The target is RecX, a bacterial regulator of the recombinase RecA, and the sequence here may cover just one domain. The site combines beta strands, nearby loops and one face of a helix.

Target sequence: MQVVNINYSKSKEVFEVVFEDETRLLLNYNIFEKYKVSVDMDFSEAEILEMKYFSDIERAKSRAINYISGKLKTKYEVRLKLKENGFAEDIIDEVLDILEKEEYLNDRVYCEIFIEDKKN

The binder is a nanobody, numbered sequentially along its chain rather than by an antibody scheme.

Starting design: QVQLVESGGGSVQAGGSLRLSCAASGQTDNILFMGWFRQAPGKEREGVAALMVPFDRTYYADSVKGRFTVSLDNAKNTVYLQMNSLKPEDTALYYCAAAESYTKPKLSPEQYAYWGQGTQVTVSA

Predicted structure:
Amino acid sequence: MQVVNINYSKSKEVFEVVFEDETRLLLNYNIFEKYKVSVDMDFSEAEILEMKYFSDIERAKSRAINYISGKLKTKYEVRLKLKENGFAEDIIDEVLDILEKEEYLNDRVYCEIFIEDKKN
Amino acid sequence: QVQLVESGGGSVQAGGSLRLSCAASGQTDNILFMGWFRQAPGKEREGVAALMVPFDRTYYADSVKGRFTVSLDNAKNTVYLQMNSLKPEDTALYYCAAAESYTKPKLSPEQYAYWGQGTQVTVSA
Repeated sequence: MQVVNINYSKSKEVFEVVFEDETRLLLNYNIFEKYKVSVDMDFSEAEILEMKYFSDIERAKSRAINYISGKLKTKYEVRLKLKENGFAEDIIDEVLDILEKEEYLNDRVYCEIFIEDKKN
Repeated sequence: QVQLVESGGGSVQAGGSLRLSCAASGQTDNILFMGWFRQAPGKEREGVAALMVPFDRTYYADSVKGRFTVSLDNAKNTVYLQMNSLKPEDTALYYCAAAESYTKPKLSPEQYAYWGQGTQVTVSA
């Protein structure tokens, strides 16, 4: 599938890659650069799915971190937010696992802090 | 829409240097490329240098490689063309250009939708 157009938004930090069949792929900076996306490049369906998967992971993670910023959230709250933003369930599942491993989320710690706050 | 205003043109002796500036204003959020083009009398407009804004990545025509440097001041939305070791054949009207999409070669005039008015560069022997 050949790339025929690339559009960009600085404020949204995304590239829109347009293919010869007019399908569109949103990529963040990292994935766009990793695959060296350029006009007239030809990508297989497998490569397109790979780019989409990793870009969606990074975009969803960034969205979730911004949502968590300044106040604790549960995994369920973050899941709902990412669903609102249109991310697929497999992407959301992976992002929640990453966020928990990186200590942005911990539902046990959330409950402990919530209980302590309510005792006051 | 995007407005482009060039400055810095002038006359210089061969071997000299000039620095061109191009300030972009208006709706600049979607600018993907900025570039410099030149046109001598009786010739076609040709690409000189271009820059891919998100990555600050540069591209040059073979005729200017090693002598000219394009750069971006992102805070001022201003692209510069530093022209060193100037030759009489560099004499031309120099244009700034901008593109919001990528559909054509980076140094092709057809790639660019927005154009400045041009600034004259004259290099005397």

All structures and binding changes here are computed predictions, not observations.

At the start, the binder's CDR1 meets the target's strand and loop around Tyr8 to Ser11. CDR2 covers target Phe15, Phe32 and Glu33, while CDR3 runs alongside target Asn5 and Ile6. Swaps always refer to binder residues, and each round is compared with the reference, meaning the best design so far.

Should Met52Phe/Ser101Asn be adopted, the target is predicted to be held more tightly. Position 52 in CDR2 packs against target Phe32 both before and after, and a rigid ring may suit that aromatic neighbor. Position 101 in CDR3 only grazes target Asn5, Ile6 and Asn7 either way. Neither swap can be credited alone, and both enter the reference.

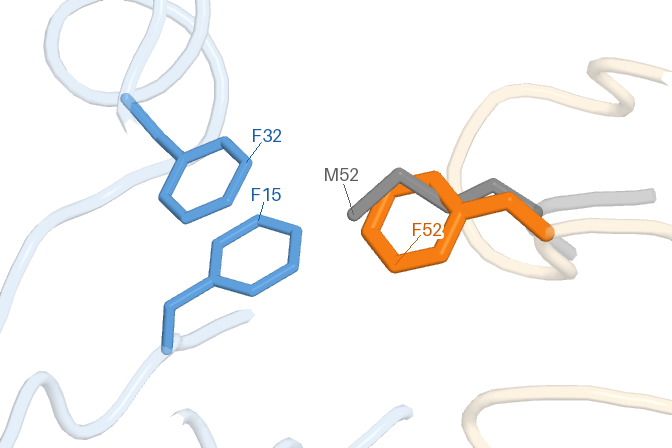
Met52Phe beside target Phe15 and Phe32, with the old side chain gray, the new one orange and target residues blue. Each close-up shows one of several predicted models, with close polar atoms joined by dashes; the text follows the consensus of the predictions, so the two can differ.

In the Phe55Ile/Glu100Lys variant, predicted recognition is far poorer, and no reliable complex emerges. In the reference, CDR2's Phe55 lies against target Phe15, Tyr29, Phe32 and Glu33, a largely aromatic patch that beta-branched isoleucine may fit badly. Glu100 in CDR3 hardly meets the target, but its charge reversal could also contribute.

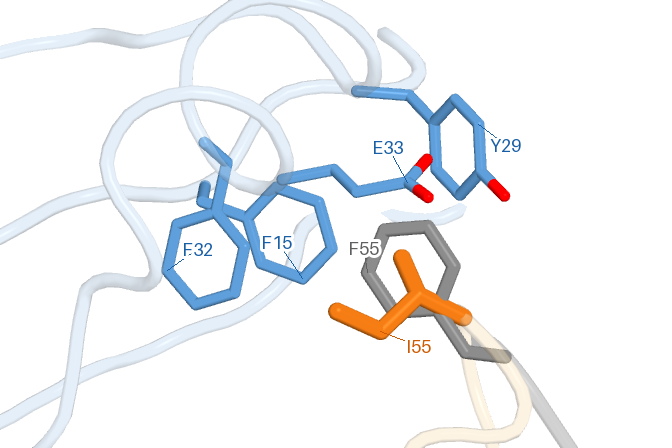
Phe55Ile with target Phe15, Tyr29, Phe32 and Glu33.

The Ile31Leu/Pro54Leu variant is expected to bind far less tightly than the reference, with no convincing placement on the target. Ile31 in CDR1 only brushes target Tyr8, whereas Pro54 in CDR2 nestles against Tyr8 and Phe15. Proline stacks well on aromatic rings and stiffens a loop, so its loss is the likelier cause.

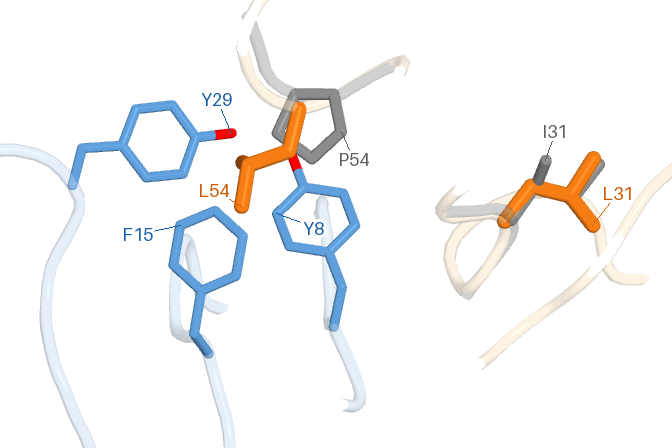
Pro54Leu and Ile31Leu overlaid on the earlier pose, with target Tyr8, Phe15 and Tyr29.

If the binder is edited by Phe52Ile/Asn101Ser, it is predicted to bind much less strongly. The model cannot dock it with confidence. Ser101 was already workable in the starting design, so suspicion falls on Ile52, which may be too short and branched to reach target Phe32 as methionine and phenylalanine do.

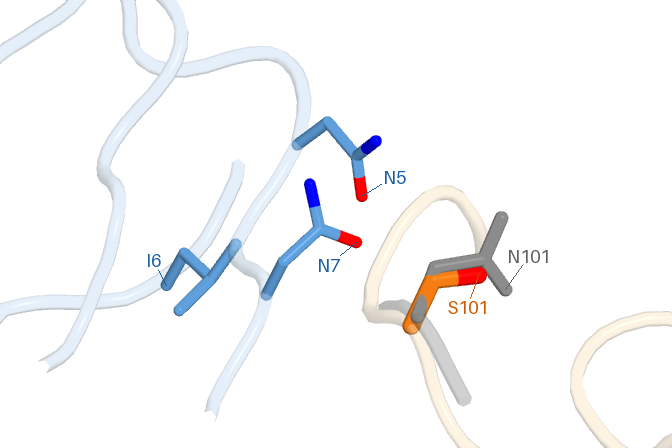
Asn101Ser with target Asn5, Ile6 and Asn7.

Under Asn30Gly/Phe55Ser, the modelled interface becomes much weaker. Ser55 keeps contact with target Tyr29 but loses Phe15, Phe32 and Glu33, as one might expect from a small polar group replacing a ring. Gly30 in CDR1 loses a light touch on target Ser9 and may loosen the loop. Binder Tyr102 gains contacts with target Asn5 and Ser38, apparently too little to compensate.

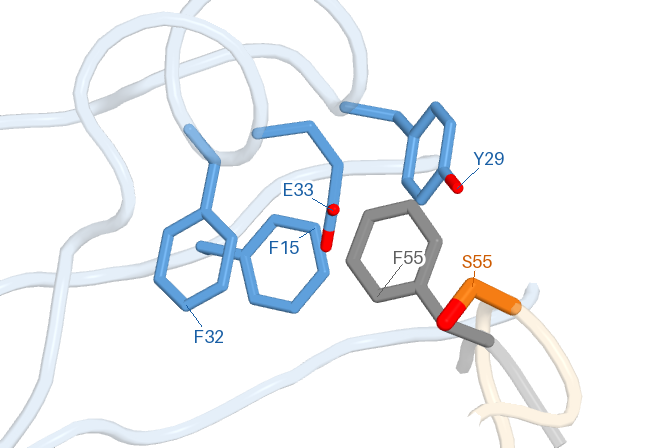
Phe55Ser with target Phe15, Tyr29, Phe32 and Glu33.

My guess from the prediction is that Leu32Val/Tyr102Phe greatly weakens binding. No dependable pose remains. The binder's Leu32 in CDR1 packs against target Ile6 and Tyr8, which shorter valine may struggle to reach. Tyr102 in CDR3 pairs backbone to backbone with target Ile6 and rests on Ile6 and Val39. Phenylalanine could in principle do both, so I lean toward blaming the valine.

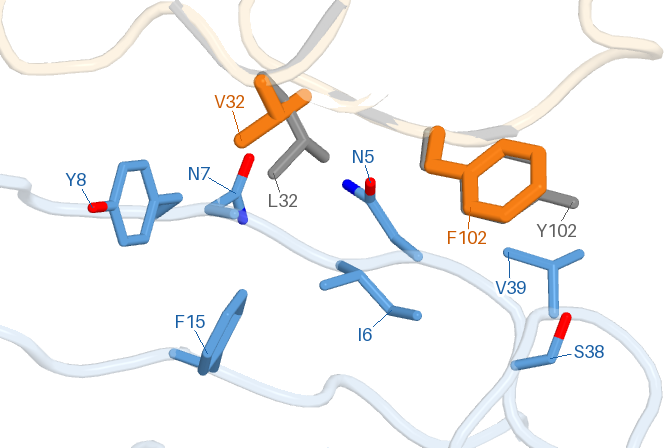
Tyr102Phe and Leu32Val overlaid on the earlier pose, with target Asn5 to Tyr8, Phe15, Ser38 and Val39.

Should Phe52Arg/Tyr102Met be adopted, the predicted hold on the target is far weaker, and the binder's position becomes uncertain. Arginine brings a charge to the spot that packed on target Phe32, which is plausibly costly. Methionine also removes the ring from beside target Ile6 and Val39, and the two effects can't be separated.

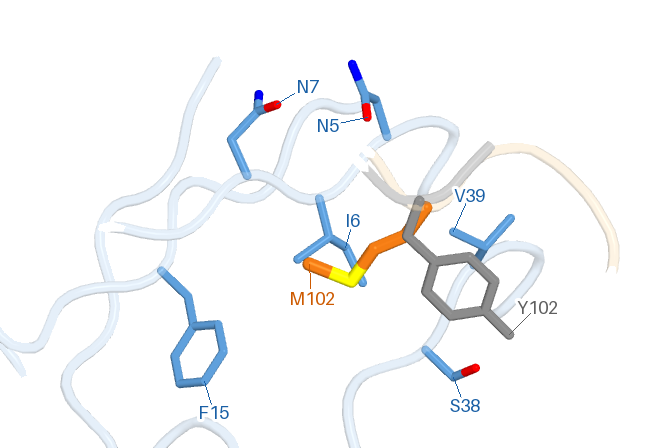
Tyr102Met overlaid on the earlier pose, with target Asn5 to Asn7, Phe15, Ser38 and Val39.

In the Glu100Asp/Tyr102Ser variant, computed recognition is far poorer than in the reference, without a credible complex. Serine offers little to the nonpolar target residues Ile6 and Val39. Aspartate pulls the charge at 100 closer to the backbone and might disturb CDR3, although Glu100's slight contacts explain little.

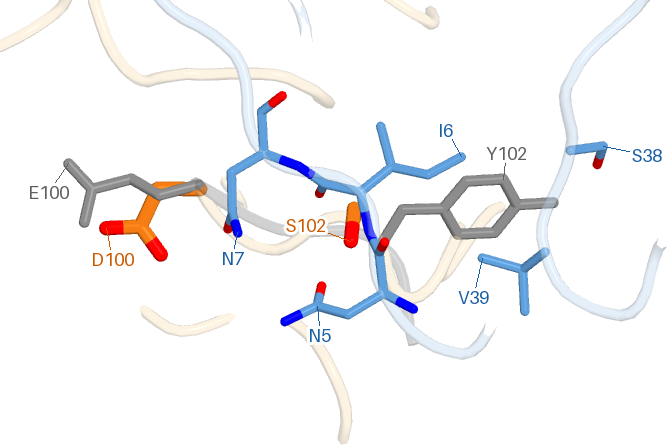
Tyr102Ser and Glu100Asp overlaid on the earlier pose, with target Asn5 to Asn7, Ser38 and Val39.

The Asp29Glu/Asn101Lys variant is predicted to bind far less tightly, and it finds no well-defined pose. Asp29 in CDR1 hydrogen-bonds to target Ser9 and Ser11 and pairs its backbone with Lys10. Glutamate keeps the charge, but its extra carbon probably misplaces the carboxylate. Lys101 also adds length and charge near the target's strand.

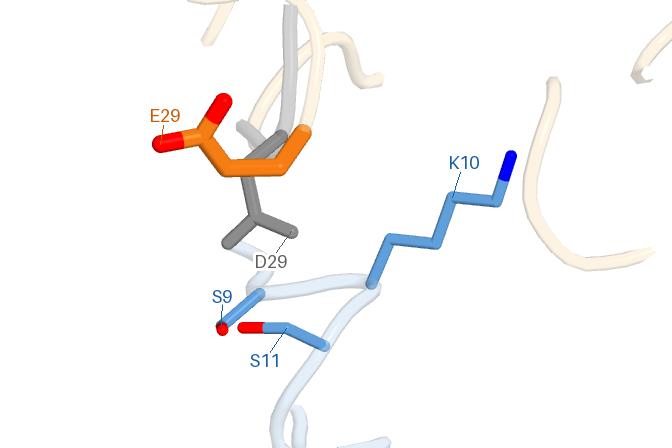
Asp29Glu overlaid on the earlier pose, with target Ser9, Lys10 and Ser11.

If the binder is edited by Thr58Pro/Glu100Leu, it is expected to bind more strongly. Position 58 in CDR2 has no lasting target contact before or after, and Leu100 only skims target Ile6 and Asn7. The gains appear elsewhere: binder Leu32 now packs against target Asn7, and Tyr102 makes a backbone hydrogen bond to Asn5. Proline may steady CDR2, or removing the charge may settle CDR3. Both swaps join the reference.

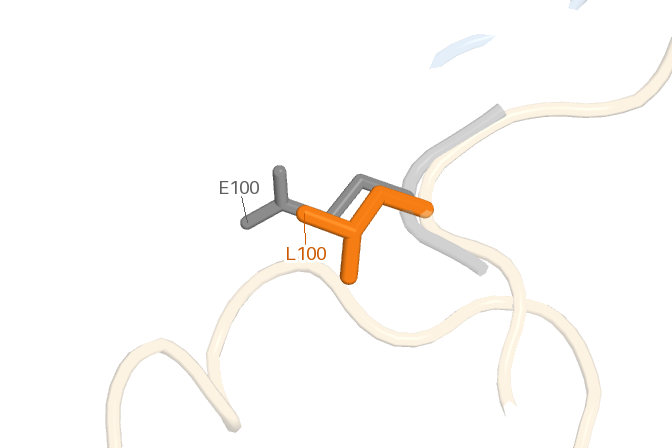
Glu100Leu, with no target residue near enough to draw.

Under Phe55Trp/Arg57Gly, the predicted interface becomes far weaker, leaving no trustworthy docking. Tryptophan may be too bulky for the patch around target Phe15 and Phe32. Glycine, meanwhile, removes the salt bridge from CDR2's Arg57 to target Glu33 and makes the loop more flexible.

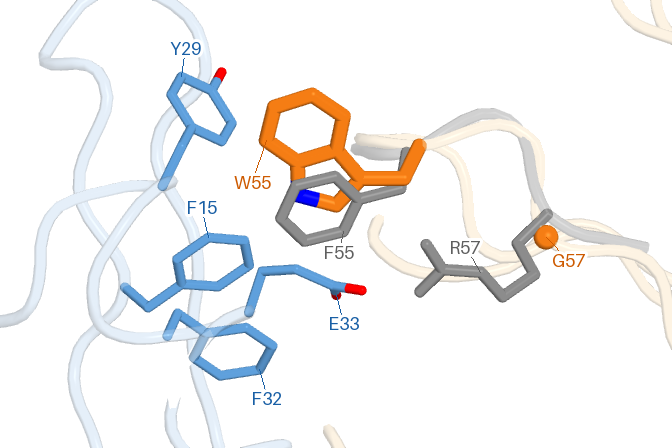
Phe55Trp and Arg57Gly overlaid on the earlier pose, with target Phe15, Tyr29, Phe32 and Glu33.

Going by the model, my guess is that Ile31Val/Arg57Ser weakens binding. Val31 grazes target Tyr8 just as isoleucine does, but Ser57 makes no steady contact. The lost salt bridge to target Glu33 is the natural explanation, though the complex still forms without it.

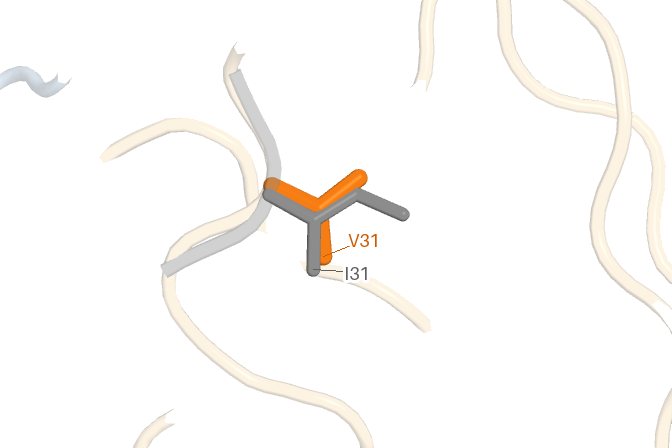
Ile31Val, with no target residue near enough to draw.

Should Asn30Ser/Tyr102Ala be adopted, the target is predicted to be held about equally tightly. Ser30 keeps asparagine's hydrogen bond to the backbone of target Tyr8. Ala102 retains the backbone pairing and packing with target Ile6 but gives up Asn5, Ser38 and Val39, and binder Leu32 loses target Asn7. The ring therefore looks dispensable here, which hints that the partner swaps contributed to the earlier losses involving 102. The reference stays unchanged.

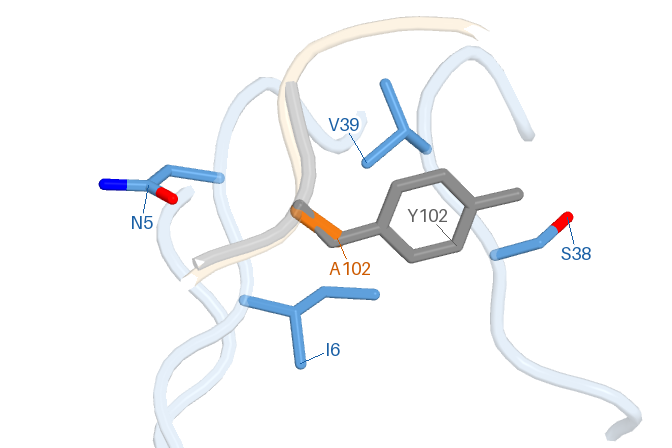
Tyr102Ala with target Asn5, Ile6, Ser38 and Val39.

In the Asp29Ser/Thr103Ser variant, predicted recognition is far poorer, and the model settles on no clear arrangement. Serine is uncharged and probably too short to reproduce Asp29's bonds to target Ser9 and Ser11. In CDR3, Thr103 packs against target Asn5, so losing its methyl group may add to the cost.

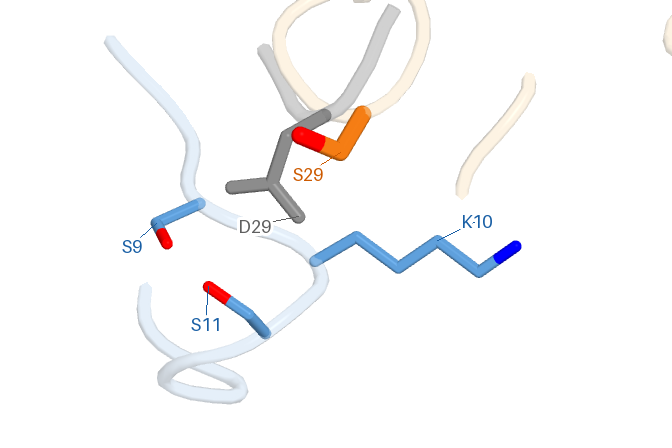
Asp29Ser overlaid on the earlier pose, with target Ser9, Lys10 and Ser11.

The Phe52Met/Phe55Leu variant is expected to bind about as tightly as the reference. Met52 still packs on target Phe32, and Leu55 keeps Phe15, Phe32 and Glu33 while losing Tyr29. Elsewhere, binder Asp29 gains a bond to the target's Lys10 backbone and Tyr102 packs on target Ser38, while Leu32 loses target Asn7. Suitably shaped nonpolar side chains seem able to replace both rings. Neither swap is kept.

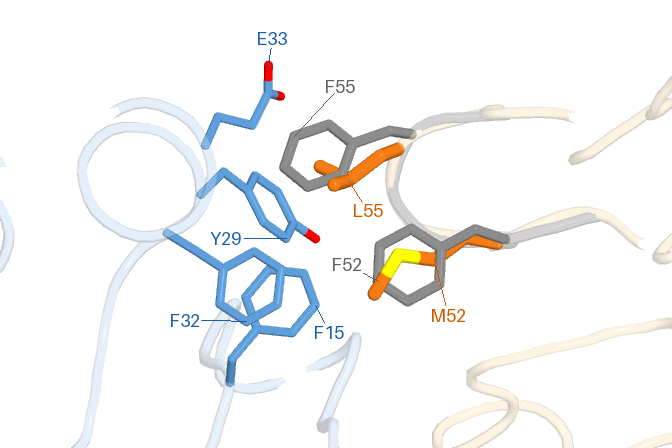
Phe55Leu and Phe52Met with target Phe15, Tyr29, Phe32 and Glu33.

The best design overall is Met52Phe/Thr58Pro/Glu100Leu/Ser101Asn. It is predicted to bind far better than the start, with moderate confidence in the modelled interface.

Final design: QVQLVESGGGSVQAGGSLRLSCAASGQTDNILFMGWFRQAPGKEREGVAALFVPFDRPYYADSVKGRFTVSLDNAKNTVYLQMNSLKPEDTALYYCAAALNYTKPKLSPEQYAYWGQGTQVTVSA

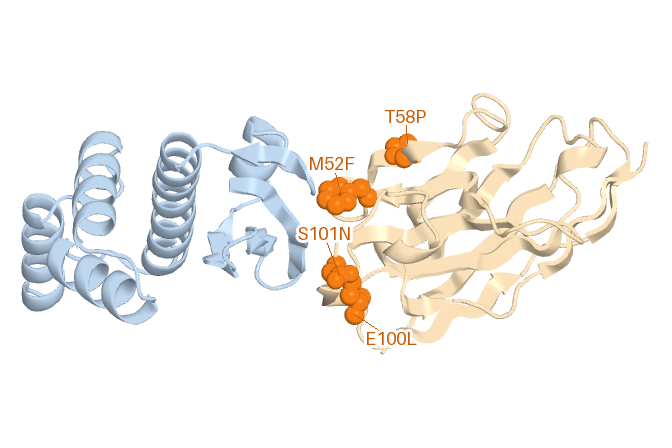
The whole final complex, with the target pale blue, the binder pale orange and side chains that differ from the start as orange spheres.

Bearing in mind that every swap was tested in a pair, the predictions favor a nonpolar core on the target's aromatic patch: Phe or Met at binder position 52, Phe or Leu at 55, Pro54, and Leu32 reaching toward target Ile6 and Tyr8. Around it they favor Asp29 for the target's Ser9 to Ser11 loop, Arg57 for Glu33, and Asn or Ser at 30 for the Tyr8 backbone. Position 102 should keep its backbone pairing with target Ile6, which Tyr and Ala both manage. Pro58 with Leu100 appears to help indirectly.

The changes to avoid, on these predictions, are beta-branched residues at 32, 52 or 55, a charge at 52, a tiny or oversized side chain at 55, replacing Pro54 or Arg57, and lengthening or shortening Asp29.